Changes to a nanobody against a multicopper oxidase domain protein

The surface covered by the binder in this run was a patch of beta strands and adjoining loops, rich in methionine and glycine and dotted with polar and charged side chains. It belonged to a multicopper oxidase domain-containing protein from Hyphomicrobiales. All structures and effects on binding here were computed rather than measured, and may be mistaken.

The target sequence was: MRSGGGAIAKISDQGEMQPALDLALEARLKSLTIFPEIAVSRTEMVMLTGGGADYQWGLNGKSSMHDVLFTVREGERYEVMFHNMTGMAHPMHLHGHYFKVVGIGGRRLDGAVRDTILVPVNEMVTIQFDANNPGTWAFHCHHIYHMNSGMMGAIAYASAA

The starting nanobody, of 117 residues, was: EVQLVESGGGLVQTGGSLRLSCTASGSTFGGNAAGWYRQVPGTQYELVAGIAKGDATSYEDSVKGRFTISRDNAKNTLYLQMNSLKPEDTGMYYCAGRLAGPDGSSWGQGTQVTVSS

Co-folded model of the target and the binder:
Amino acid sequence: MRSGGGAIAKISDQGEMQPALDLALEARLKSLTIFPEIAVSRTEMVMLTGGGADYQWGLNGKSSMHDVLFTVREGERYEVMFHNMTGMAHPMHLHGHYFKVVGIGGRRLDGAVRDTILVPVNEMVTIQFDANNPGTWAFHCHHIYHMNSGMMGAIAYASAA
Amino acid sequence: EVQLVESGGGLVQTGGSLRLSCTASGSTFGGNAAGWYRQVPGTQYELVAGIAKGDATSYEDSVKGRFTISRDNAKNTLYLQMNSLKPEDTGMYYCAGRLAGPDGSSWGQGTQVTVSS
Repeated sequence: MRSGGGAIAKISDQGEMQPALDLALEARLKSLTIFPEIAVSRTEMVMLTGGGADYQWGLNGKSSMHDVLFTVREGERYEVMFHNMTGMAHPMHLHGHYFKVVGIGGRRLDGAVRDTILVPVNEMVTIQFDANNPGTWAFHCHHIYHMNSGMMGAIAYASAA
Repeated sequence: EVQLVESGGGLVQTGGSLRLSCTASGSTFGGNAAGWYRQVPGTQYELVAGIAKGDATSYEDSVKGRFTISRDNAKNTLYLQMNSLKPEDTGMYYCAGRLAGPDGSSWGQGTQVTVSS
């Protein structure tokens, strides 16, 4: 495991040149954590955008951690569909929550529970999580250069009042 | 120069249909991920529909069942079929996609859709 400024970390909290998602393996994994099947309250779409000459990355065309991607209500199950409209794979990390991978492409899965998932080039990856930890939480590319160049946003909990 | 050009917008009555097209020039879609966004002036962009490699699709909840995203790679064109249109579908519609070549995303100039009551 490495981390460092100009050196590209290859494991854990840094992800330039992340290994390609092994779709066949991911489809065969089973979660060891109990994650019961319950009704989804809402499906949210998050498109990974940017790159190119100006090195500006984003989520749904937004590039600031101060932008709320979507709002959740405590006690509800949410589905998030990632679409990677960039030329690189991105390890997407959600703070404060775990999620289950439930789809890759158009195929449904009973996948692993985790807090980070690699979204391959041009791919759709679907996750579900429970809104069980009120707060405002970052959702971002775990590749530090992409995060610092705009591939991040926030998930906020709706106020009870 | 890489360009995406939308067409097919217009004025339509509630319950009507429109088919939007987005044609790329200077590069190709090549089966890359692409999508349609919409915006009412003064609001944030809203992702309406997306299509990924292998033609996996997704839709915003308010349009699911009414809109269909598709593409024809031989014609280098992305489509959005919009049925059962409602006044709240009114807005400027933009296509976006990763085109072959540069790693970046490209956006079109937009086409206006207006749904009258």

Numbering runs sequentially along each chain and follows no antibody scheme. Each step was made on the best design so far, the parent.

S105R, when placed in CDR3 of the starting nanobody, shifted predicted binding unfavorably. It replaced a small hydroxyl side chain with a long cationic one, but neither version could be placed reliably on the target, so contacts offered no explanation. Serine stayed.

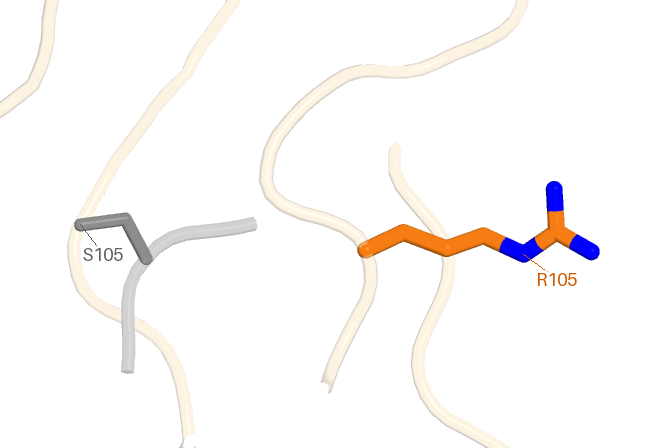
S105R, with the old side chain gray and the new one orange; target residues, blue in close-ups, are too distant to be drawn here. Dashes in these pictures mark polar contacts in a single prediction; only those that persist from model to model count as bonds in the text.

The next step tried P102Q, also in CDR3, and modelled binding rose. The nanobody now settled into a definite position, although its Gln102 made no consistent contact with the target. Removing proline's constraint on the backbone may have let the loop adopt a more suitable shape. This design became the parent.

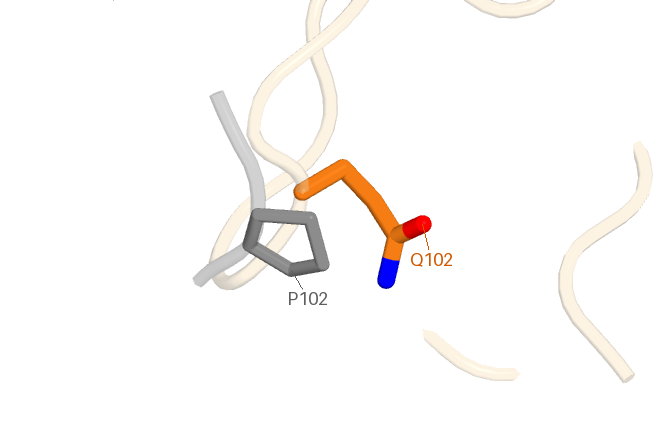
P102Q, with no target residue near enough to be drawn.

K53Y, in CDR2, made predicted binding weaker. The binder's Lys53 had formed a salt bridge with target Glu123 and lain against target Asn122, their backbones hydrogen bonded. With tyrosine, no dependable binding arrangement emerged. A neutral ring cannot supply that charge pair, which probably contributed, and lysine was retained.

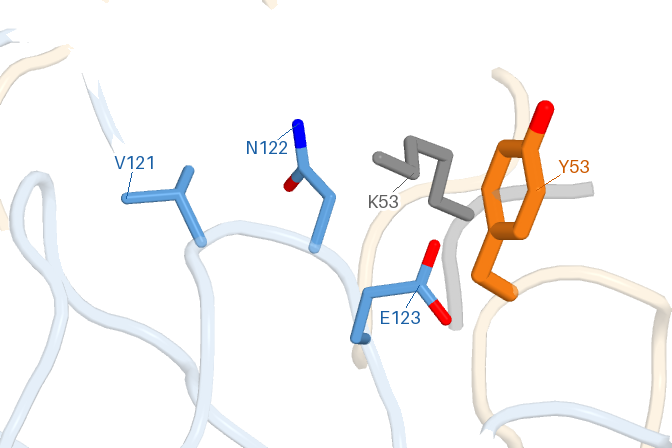
K53Y beside target Val121, Asn122 and Glu123.

G104Y, when placed in the parent's CDR3, left computed binding about where it was. The binder's glycine had only grazed the target loop of Gly50, Gly51 and Gly52, whereas tyrosine rested against the latter two. There was evidently room for a ring but little reward, and the change was not kept.

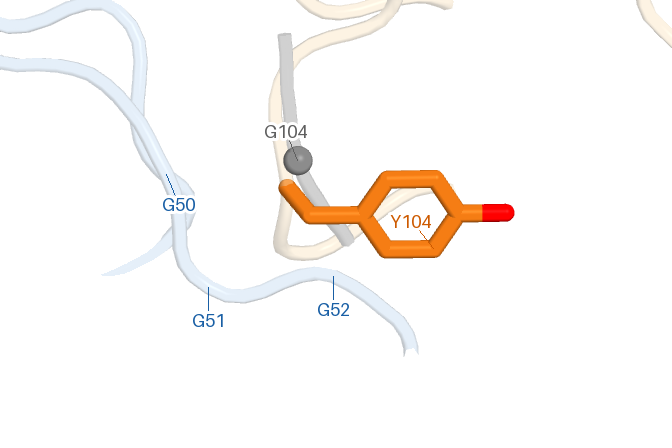
G104Y beside target Gly50, Gly51 and Gly52.

T57Q and S105P were tried together, and modelled binding dropped. In CDR2, Thr57 had merely brushed target Met124. In CDR3, Ser105 had lain against target Met85 and hydrogen bonded to the target backbone at Gly50 and Met85. The variant had no settled placement. Proline's inability to donate a hydrogen bond was a plausible cause, but the changes were not separated, and both were discarded.

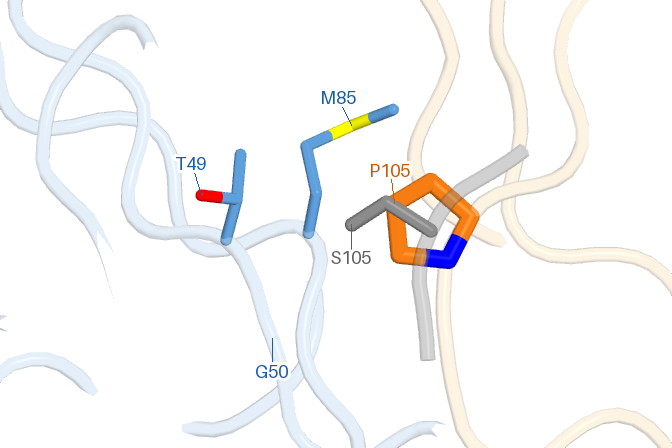
S105P beside target Thr49, Gly50 and Met85.

G97I, at the base of CDR3, made predicted binding much weaker. The binder's Gly97 had been just within reach of target Met85, and with isoleucine the complex became uncertain. I suspect that the branched side chain crowded the methionine or disfavored a backbone shape open to glycine. The parent stood.

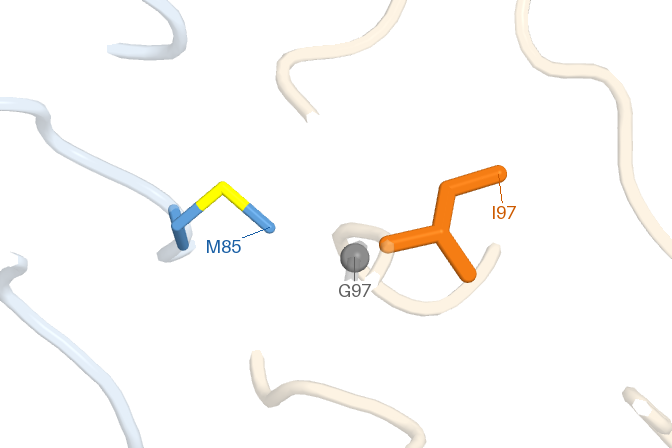
G97I beside target Met85.

G97R and D103N, placed together in the parent's CDR3, shifted computed binding unfavorably. Both original residues had made only glancing contacts, Gly97 with target Met85 and Asp103 with target glycines 50 to 52 and 87. The variant could not be positioned reliably and was set aside. Added bulk or a more positive loop could have been responsible.

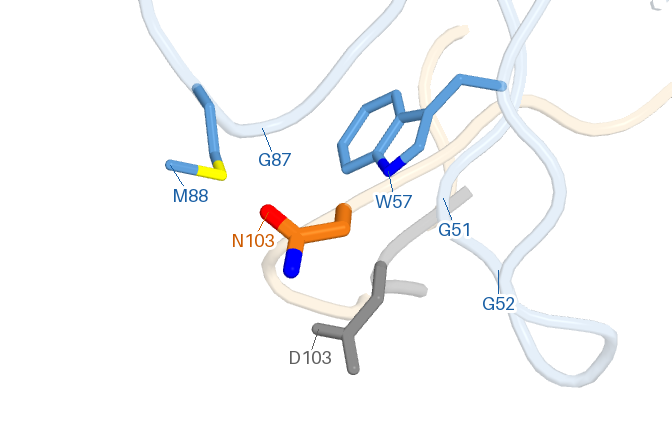
D103N beside target Gly51, Gly52, Trp57, Gly87 and Met88.

A33S and Y59E were tried together, and modelled binding rose. In CDR1, Ala33 had nestled against target Met85 and Asn122, with a hydrogen bond from its backbone to the latter. Serine kept that bond and the methionine contact, and added hydrogen bonds to the target backbone at Asn84 and Asn122. In CDR2, residue 59 only skimmed target Met45 before and after. The new bonds made serine the likelier contributor, though neither change was tested alone. Both were carried forward.

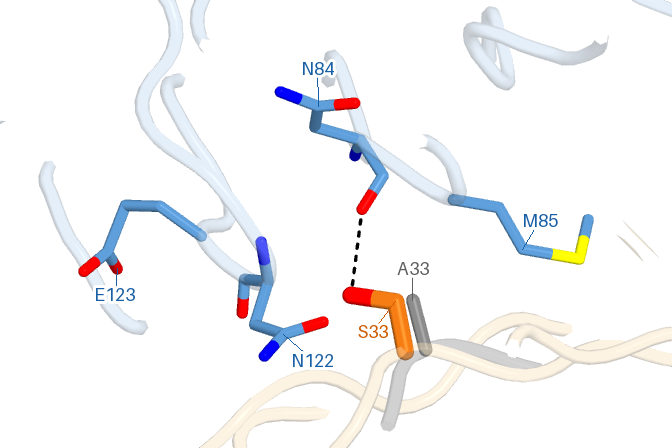
A33S beside target Asn84, Met85, Asn122 and Glu123.

I51Q with G104N made predicted binding weaker. Binder residue 51, in CDR2, remained marginal to target His83, while the new Asn104 leaned on target Gly51 and Gly52. The losses lay elsewhere in the binder: Ser33 gave up its bond to the target's Asn122 backbone, and Ala52 and Ala56 lost their packing against target Glu123 and Gly105, respectively. A polar residue at 51 may have unsettled CDR2, though its effect was not isolated. Neither change was kept.

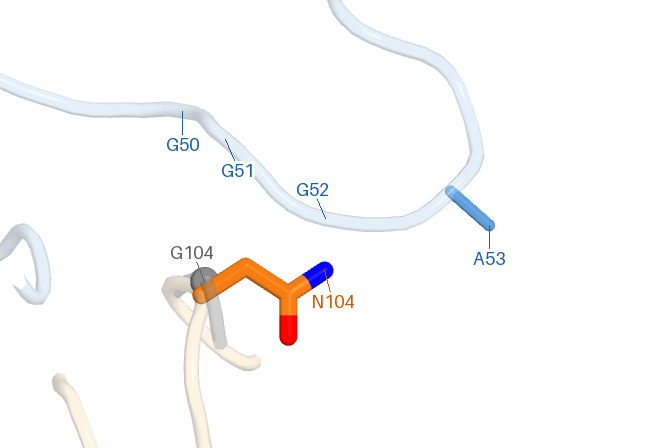
G104N beside target Gly50, Gly51, Gly52 and Ala53.

G97M and R98K, when placed in the parent, shifted computed binding very unfavorably. The binder's Arg98 had run along target Met85, Thr86 and Gly87, hydrogen bonding to the Thr86 backbone, while Gly97 grazed that same methionine. No convincing complex remained, and the pair was dropped. Lysine lacks arginine's broad guanidinium group, but a side chain at 97 could also have explained the loss.

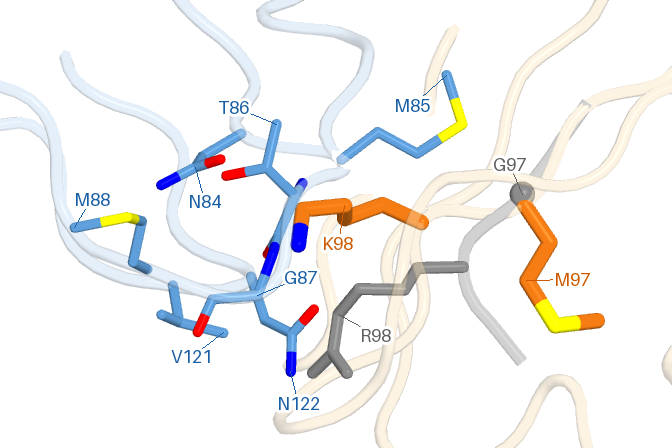
R98K and G97M overlaid on the parent's pose, beside target Asn84 to Met88, Val121 and Asn122.

A56G was tried in CDR2, and modelled binding dropped sharply. The binder's alanine had sat against target Gly105, but glycine held no lasting contact and the nanobody shifted. Its Asn32 lost packing against target Asn122, its Ser33 the bond to that residue's backbone, and its Ala52 packing against target Glu123. One methyl group apparently helped seat both loops, through contact or by stiffening the backbone. Alanine stayed.

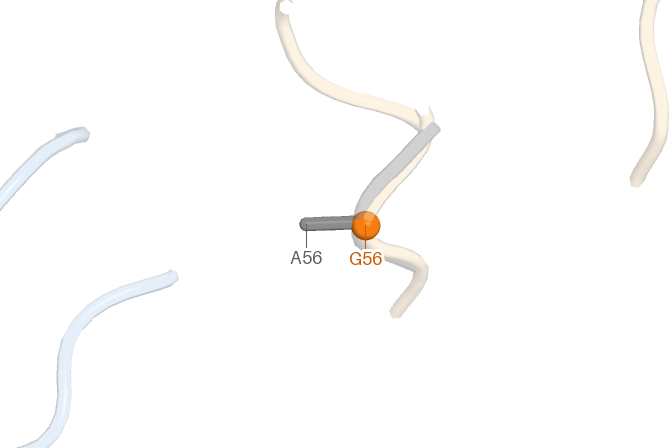
A56G, with no target residue within drawing range.

A52S, in CDR2, made predicted binding stronger. Serine preserved alanine's fit against target Glu123 and Met124 and added a hydrogen bond to target His83. In the binder's framework, Leu47 gained contact with target Asn60, and Asp61 and Lys64 gained hydrogen bonds to target Thr43, although CDR3's Ser105 lost its bond to the target's Met85 backbone. The hydroxyl seemed small enough to fit while engaging the histidine and adjusting how the framework sat. This became the parent.

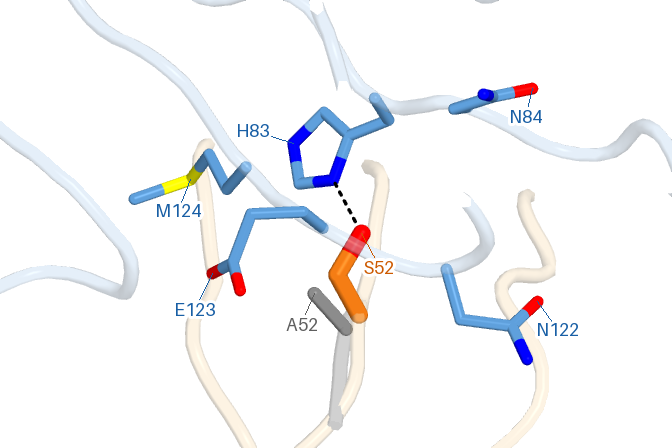
A52S beside target His83, Asn84, Asn122, Glu123 and Met124.

S33H, when placed in that parent, shifted computed binding very unfavorably. The binder's serine had bridged the target backbone at Asn84 and Asn122 while touching target Met85. With histidine, the nanobody found no clear position, probably because the ring was too large for a space that accepted alanine and serine. Serine was retained.

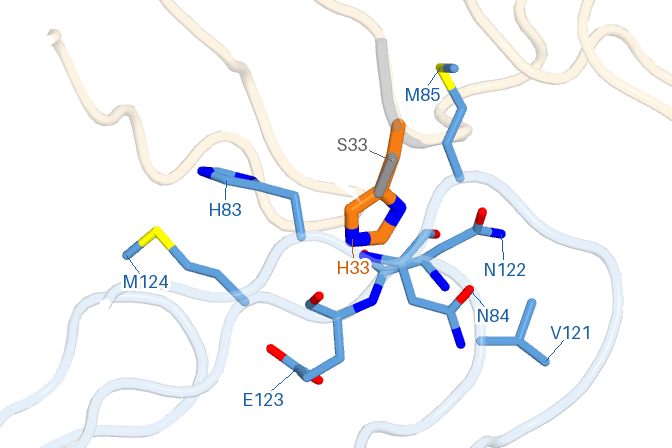
S33H overlaid on the parent's pose, beside target His83 to Met85 and Val121 to Met124.

G35T was tried in CDR1, and modelled binding fell steeply. The binder's Gly35 had made only faint contact with target Met47 and Met85, yet threonine left the docking uncertain. The absence of a side chain may have given those methionines room. The change was discarded.

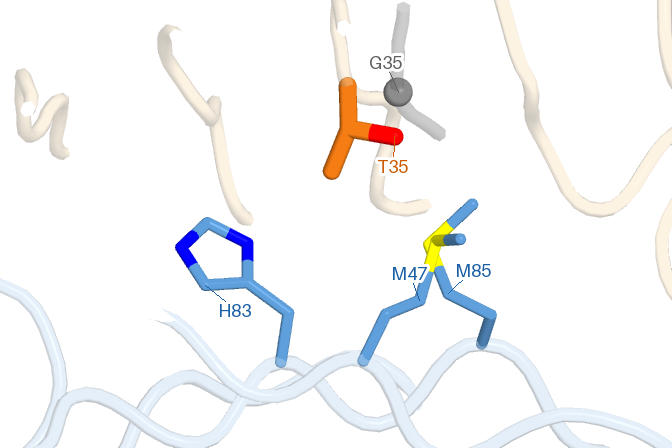
G35T beside target Met47, His83 and Met85.

G35S with S58Y made predicted binding much weaker. In CDR2, Ser58 had lain against target Met45 and Met81 and hydrogen bonded to target His83, while the binder's Gly35 lightly touched target Met47 and Met85. The variant lacked a reliable placement and was not kept. Both changes added bulk, and either could have spoiled the fit.

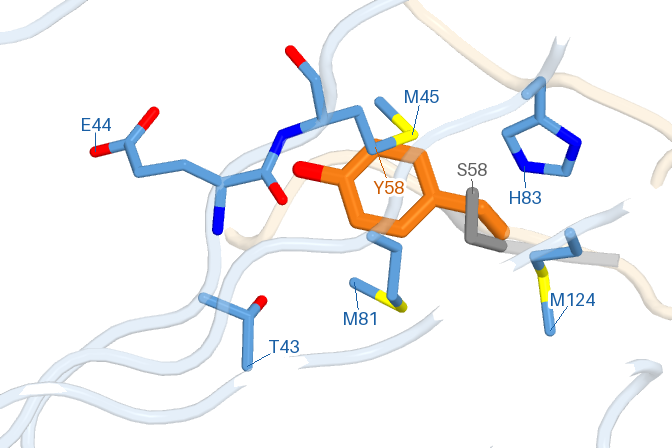
S58Y overlaid on the parent's pose, beside target Thr43 to Met45, Met81, His83 and Met124.

K53E, when placed in the parent, shifted computed binding unfavorably. Glutamate kept the backbone hydrogen bond and packing with target Asn122, but the salt bridge to target Glu123 gave way to two neighboring negative charges. The binder's Lys64 also lost its bond to target Thr43. Taken with the tyrosine result, this suggested that positive charge mattered here, and lysine stayed.

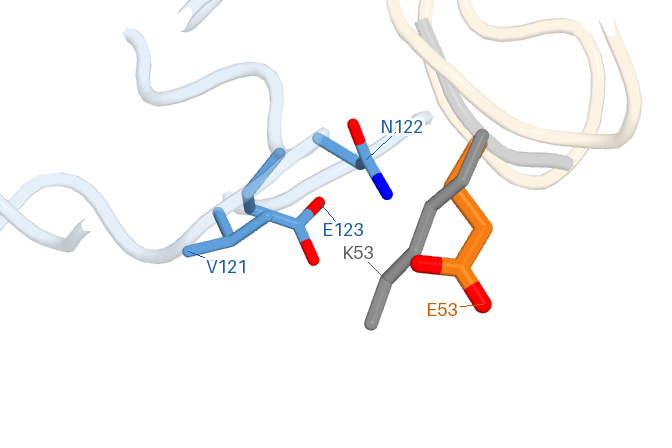
K53E beside target Val121, Asn122 and Glu123.

The best design carried A33S, A52S, Y59E and P102Q. It was predicted to bind far better than the start, with moderate confidence in its interface.

Its sequence was: EVQLVESGGGLVQTGGSLRLSCTASGSTFGGNSAGWYRQVPGTQYELVAGISKGDATSEEDSVKGRFTISRDNAKNTLYLQMNSLKPEDTGMYYCAGRLAGQDGSSWGQGTQVTVSS

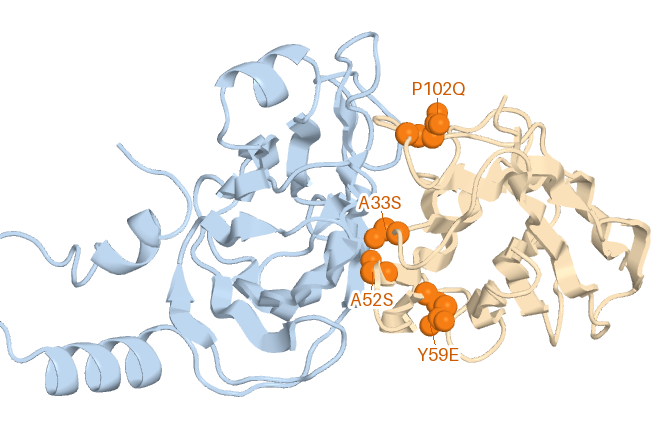
The whole final complex, with the target pale blue, the binder pale orange and side chains differing from the start as orange spheres.

Overall, the predictions favored a binder gathered around target Met85 and Asn122, both engaged by the binder's Ser33 and Arg98. They favored small hydroxyl side chains at binder positions 33, 52 and 58, the first bonding to the target backbone and the others to target His83, although only at 52 was the gain isolated. They also favored a positive charge at binder position 53 facing target Glu123, alanine at 56 against target Gly105, and glutamine over proline at 102. The framework extended the modelled interface, with hydrophobic Leu47 on target Met45 and Met47, Gln44 bonding to target Lys62 and Asp67, and Asp61 and Lys64 bonding to target Thr43.

The predictions argued against enlarging the binder's Gly35 or Gly97, putting a ring at 33, removing the methyl at 56, or losing the positive charge at 53. Less certainly, since they came with other changes, glutamine at 51, tyrosine at 58, lysine at 98 and proline at 105 were also disfavored. Near the center of this surface, the models preferred small side chains that fitted closely and could hydrogen bond.